# Fitting a helical minibinder to an FHA domain

The site on this FHA domain-containing protein from Myxococcota posed a mixed chemical problem. Its strands and loops displayed nonpolar side chains among charged ones, so a binder had to cover greasy surface without burying unpaired charges.

Target sequence: MPGAAASRSGPPPPLSSGAGYASPIAPPMAPPPYGVPPQAAASVSGPPPMNMAMPNQIPAGPALAAFYAGQRFVVNKDRFIIGRGKQSSDLTIKDPNVSRQHAMVEFLNGQYYMVDMGSTNGVEYNGQRIARKAIVEGDLFRICDHEVRFSYR

Starting binder: PPSPQSRFDRVLRRLRRYYDRELRAGARAGRASPRDRDANQDRYPREYERLRARFLREAARAAQ

Nothing was tested at the bench; all structures and binding effects were computed predictions. Each variant was built on, and compared with, the template, meaning the best design so far. The binder had 64 residues, so higher numbers always belong to the target.

## The strand face and its borders

The first variant combined Y19W and R52D. Binder Y19 had no steady contact, while R52, on helix 2, lay against target L108 and formed a salt bridge with E106. The pair was predicted to be severely damaging. No reliable binding arrangement emerged, possibly because aspartate repelled E106.

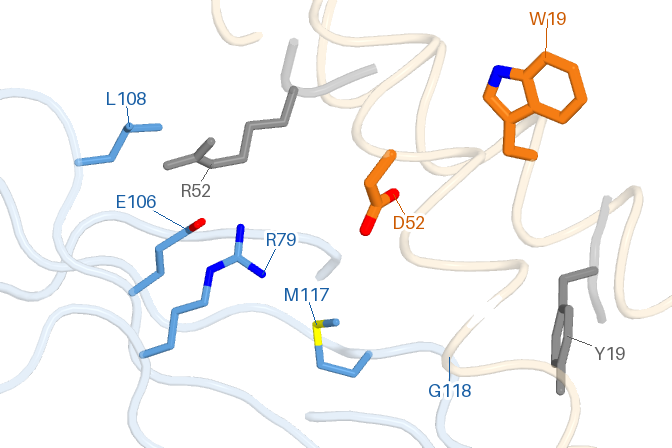
R52D and Y19W overlaid on the earlier pose near target R79, E106 and L108, with old side chains gray, new ones orange and target residues blue. Each close-up shows one of several predicted models, with close polar atoms joined by dashes; a bond that most other predictions lack is treated as absent in the text.

Next came R13E, where arginine grazed target A131, and P45I, where proline rested on M117. This variant was predicted to bind better and became the template. In a shifted pose, binder E13 and Y19 hydrogen-bonded to the backbones of A131 and G118, respectively, and I45 stayed on M117. Less positive charge near target arginines, or a more regular helix without proline, may have helped.

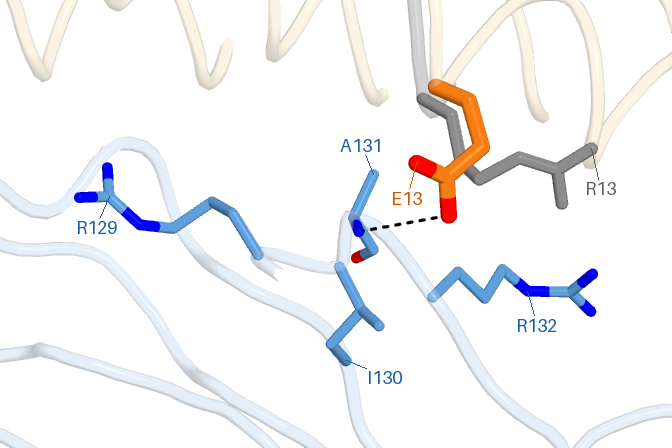
R13E beside target R129, A131 and R132.

L15I changed a binder residue without a steady partner, while Y48E replaced a tyrosine that covered target M104 and V115 and hydrogen-bonded to E106. Together they were predicted to impair binding greatly. The complex could not be placed confidently; glutamate probably suited neither the nonpolar patch nor its acidic neighbor.

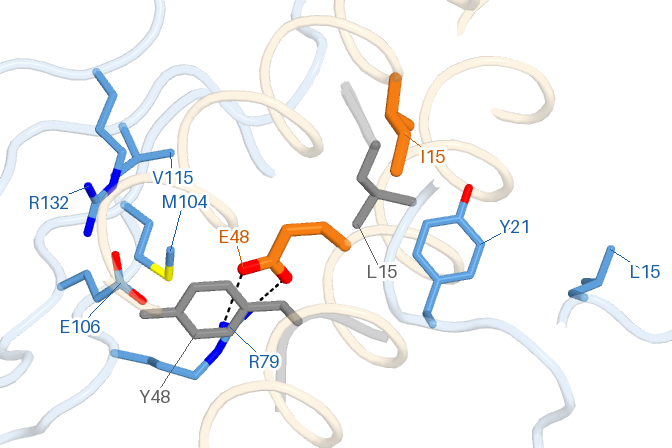
Binder Y48E and L15I with target M104, E106 and V115.

## The loops and the arginine-rich edge

Y44R replaced a ring lying on target M117 and G118, and L51M altered a position without lasting contact. The variant was predicted to bind far worse. It docked differently, with binder R44 touching only G118 and M51 still unengaged, suggesting that this loop preferred an aromatic ring to a flexible cation.

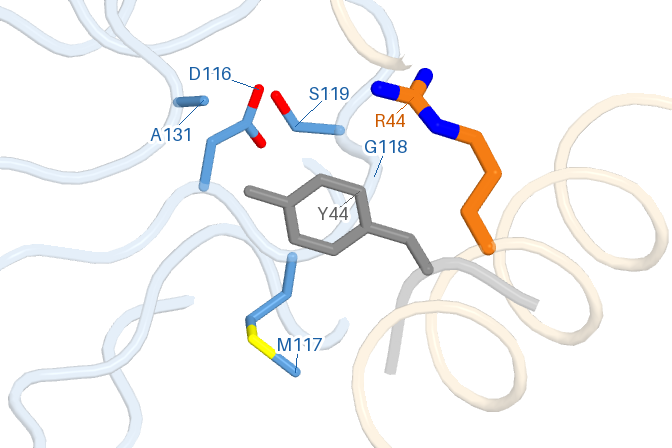
Y44R beside target M117 and G118.

On helix 1, Q5E changed a hydrogen-bond partner of target Y113, and L23Y changed a residue resting on T120. These substitutions were predicted to boost binding and were carried forward. Binder E5 kept the hydrogen bond and added a salt bridge to R132, while Y23 remained on T120. The new charge pair or the broader ring may have outweighed the loss of binder E13's backbone bond and R16's bridge to target D116.

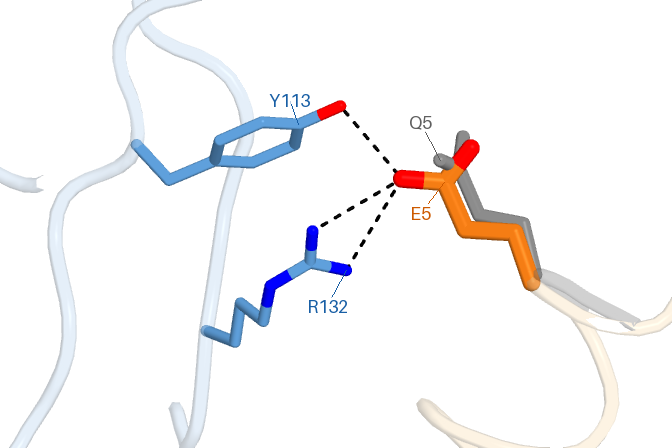
Q5E with target Y113 and R132.

R24E and R52M removed two arginines, one bonded to the backbone of target T120, the other paired with E106. Predicted binding was sharply diminished. Binder E24 made no steady contact, M52 retained only L108, and the shifted pose cost E5 and D9 their bridges to R132. Losing the E106 charge pair was a plausible cause.

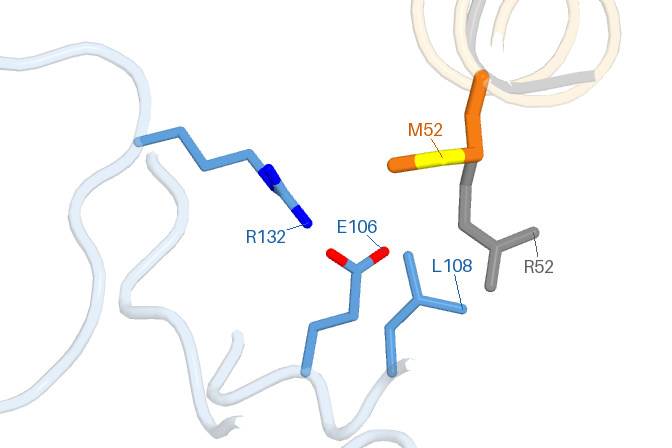
R52M near target E106, L108 and R132.

R16K altered a residue lying against target R129 and A131, while R37N removed a positive charge near R84. Both together were predicted to be tolerated, and the template was kept. Binder K16 bridged to D116 and bonded to the S119 backbone; N37 brushed T120. The new polar contacts may merely have repaid the cost of displacing water.

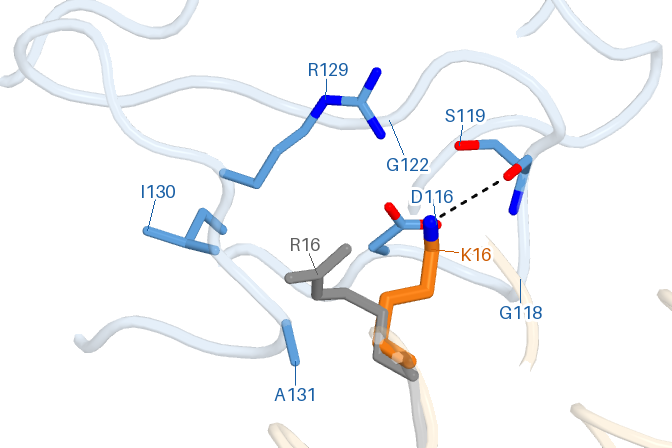
R16K among target D116, G118, S119 and R129.

## Along helix 2

R46V, at a position with no stable partner, accompanied L56R, where leucine met target L108. The combination was predicted to be highly damaging. Binder V46 remained unengaged and R56 still reached L108, so the contacts explained little, though a charge beside that nonpolar side chain may have been costly.

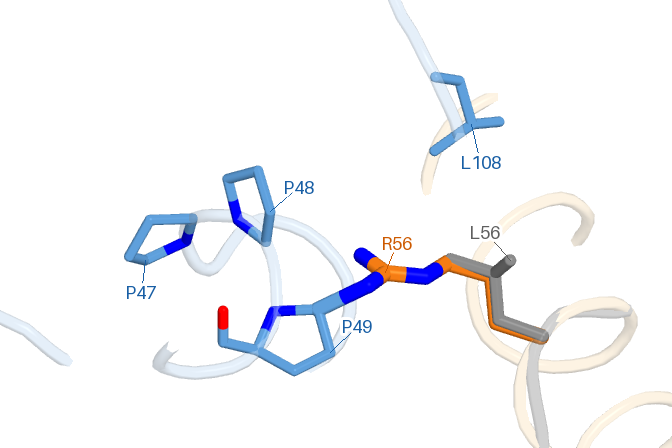
L56R with target L108 and target prolines P47 to P49.

A32D changed a noncontacting residue in the binder's loop, and Y44F removed the hydroxyl from the ring on target M117 and G118. Predicted binding was essentially unchanged, and neither substitution was adopted. Binder D32 found no partner and F44 kept both contacts, implying that the ring mattered more than its hydroxyl.

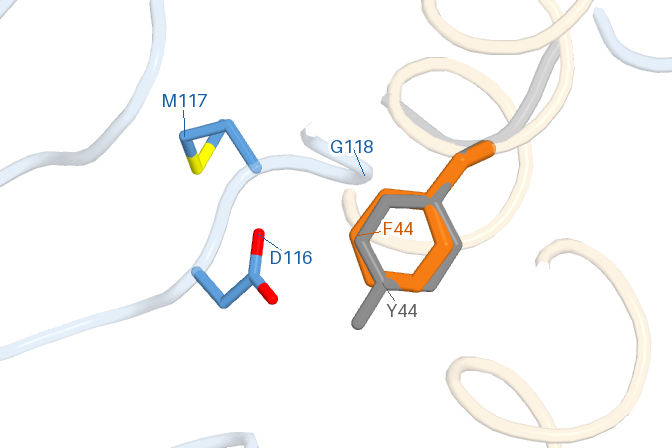
Y44F beside target D116, M117 and G118.

In the variant with D42G and R43Y, the old aspartate had no steady contact and the arginine only skimmed target P12. The changes were predicted to be tolerated, leaving the template in place. Binder G42 stayed uninvolved and Y43 settled against target P32, a contact that apparently added little.

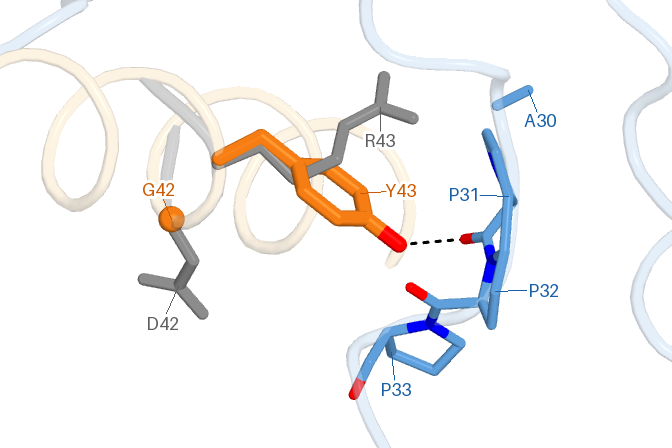
R43Y and D42G near target A30, P31, P32 and P33.

## Where helix 1 met the target

F8Q and Y23N exchanged two rings, resting on target R132 and T120 respectively, for amides. This was predicted to diminish binding greatly. In a different pose, binder Q8 hydrogen-bonded to R132 and N23 scarcely reached T120. A hydrogen bond probably could not replace the lost aromatic surface.

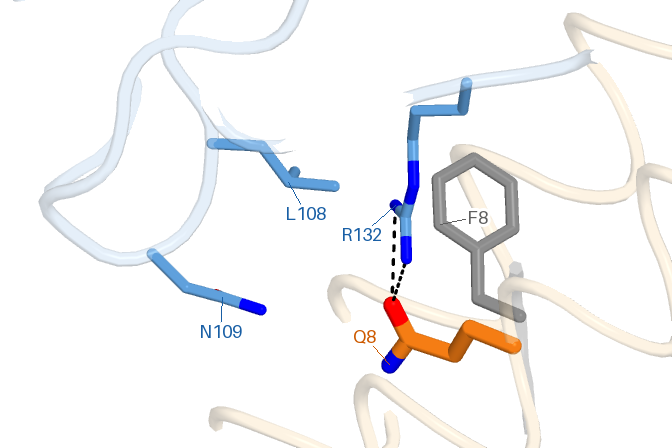
F8Q near target L108, N109 and R132.

L12W enlarged a leucine nestled against target A131 and R132, while E49S removed the acid paired with R79. Much worse binding was predicted. No dependable pose was found; crowding by tryptophan, the missing salt bridge, or both could have been responsible.

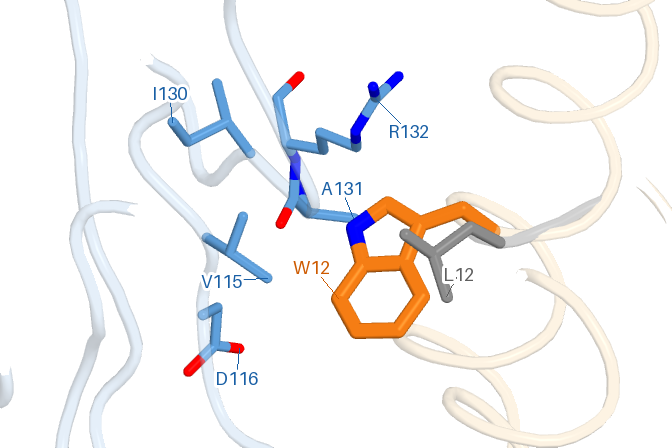
L12W overlaid on the earlier pose near target V115, A131 and R132.

R16M replaced the arginine alongside target R129 and A131, and R24E again removed the bond to T120's backbone. The predicted effect was neutral, so the template stood. Binder M16 lay against R129, I130 and A131, while E24 had no lasting partner. Neither arginine seemed essential, which pointed toward R52M as the source of the earlier damage.

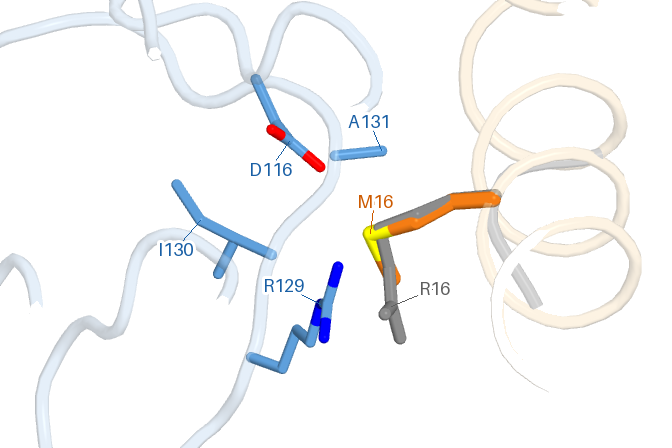
R16M with target R129, I130 and A131.

## Around target L108 and R132

E22I changed a binder residue lacking steady contacts, and L56I reshaped the side chain touching target L108. The variant was predicted to bind about as well and was set aside. Binder I22 remained free and I56 kept L108. Alongside L56R, this suggested that nonpolar character counted more than exact shape.

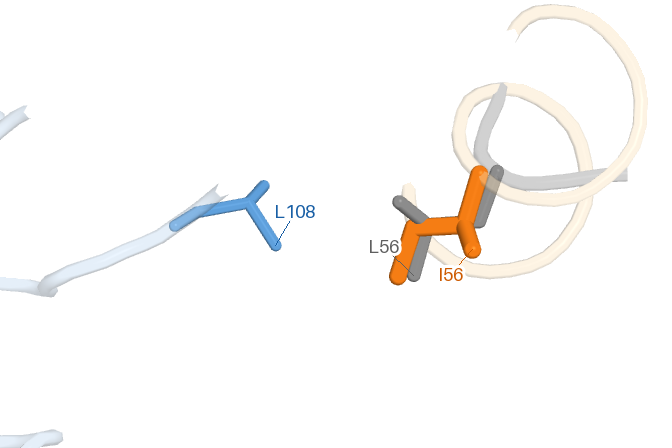
L56I beside target L108.

E22D shortened that same unengaged glutamate, while R52Y replaced the arginine spanning target E106 and L108. The pair was predicted to impair binding. Binder D22 had no steady contact, and Y52 touched both target residues without the salt bridge. Its retained packing may explain why the loss was milder than in the aspartate and methionine variants.

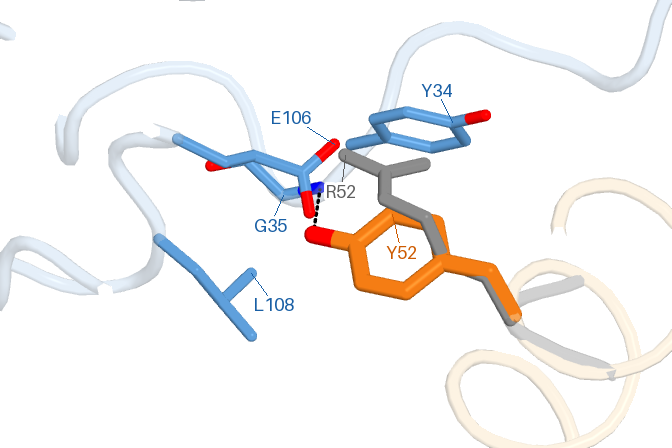
R52Y with target E106 and L108.

D9N neutralized a salt-bridge partner of target R132, and L51E charged a position without regular contact. They were predicted to be tolerated but were not retained. Binder N9 hydrogen-bonded to R132, and E51 touched target P14. With binder E5 still pairing with R132, a second acid may have been dispensable.

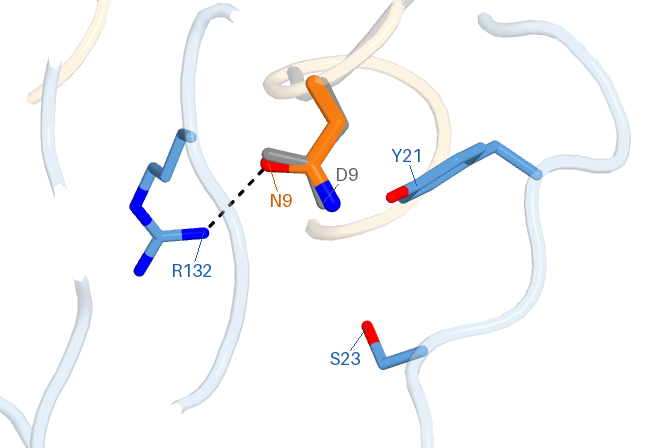
D9N near target Y21, S23 and R132.

## The whole interface

The best design carried Q5E, R13E, L23Y and P45I, and was predicted to bind far better than the start, with a confidently modelled interface.

Final binder: PPSPESRFDRVLERLRRYYDREYRAGARAGRASPRDRDANQDRYIREYERLRARFLREAARAAQ

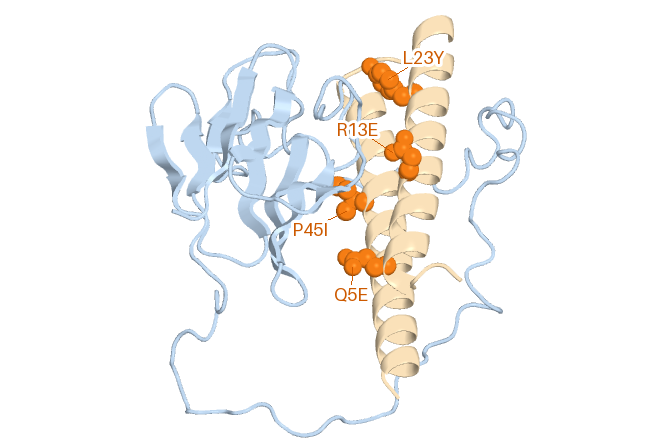
The final complex, with the target pale blue, the binder pale orange and side chains that differ from the start as orange spheres.

Because substitutions came in pairs, preferences at single positions remained inferences. On helix 1, the predictions favored acidic residues at 5 and 13, aromatic rings at 8 and 23 against target R132 and T120, and a leucine-sized residue at 12. On helix 2, they favored a ring at 44 and isoleucine at 45 over M117, tyrosine at 48 across M104 and V115, glutamate at 49 facing R79, arginine at 52 facing E106, and a nonpolar residue at 56 against L108. Binder positions 9, 16 and 24 were more forgiving. The predictions disfavored charges at 44, 48 or 56, extra bulk at 12, amides replacing the rings at 8 and 23, and loss of the arginine paired with E106.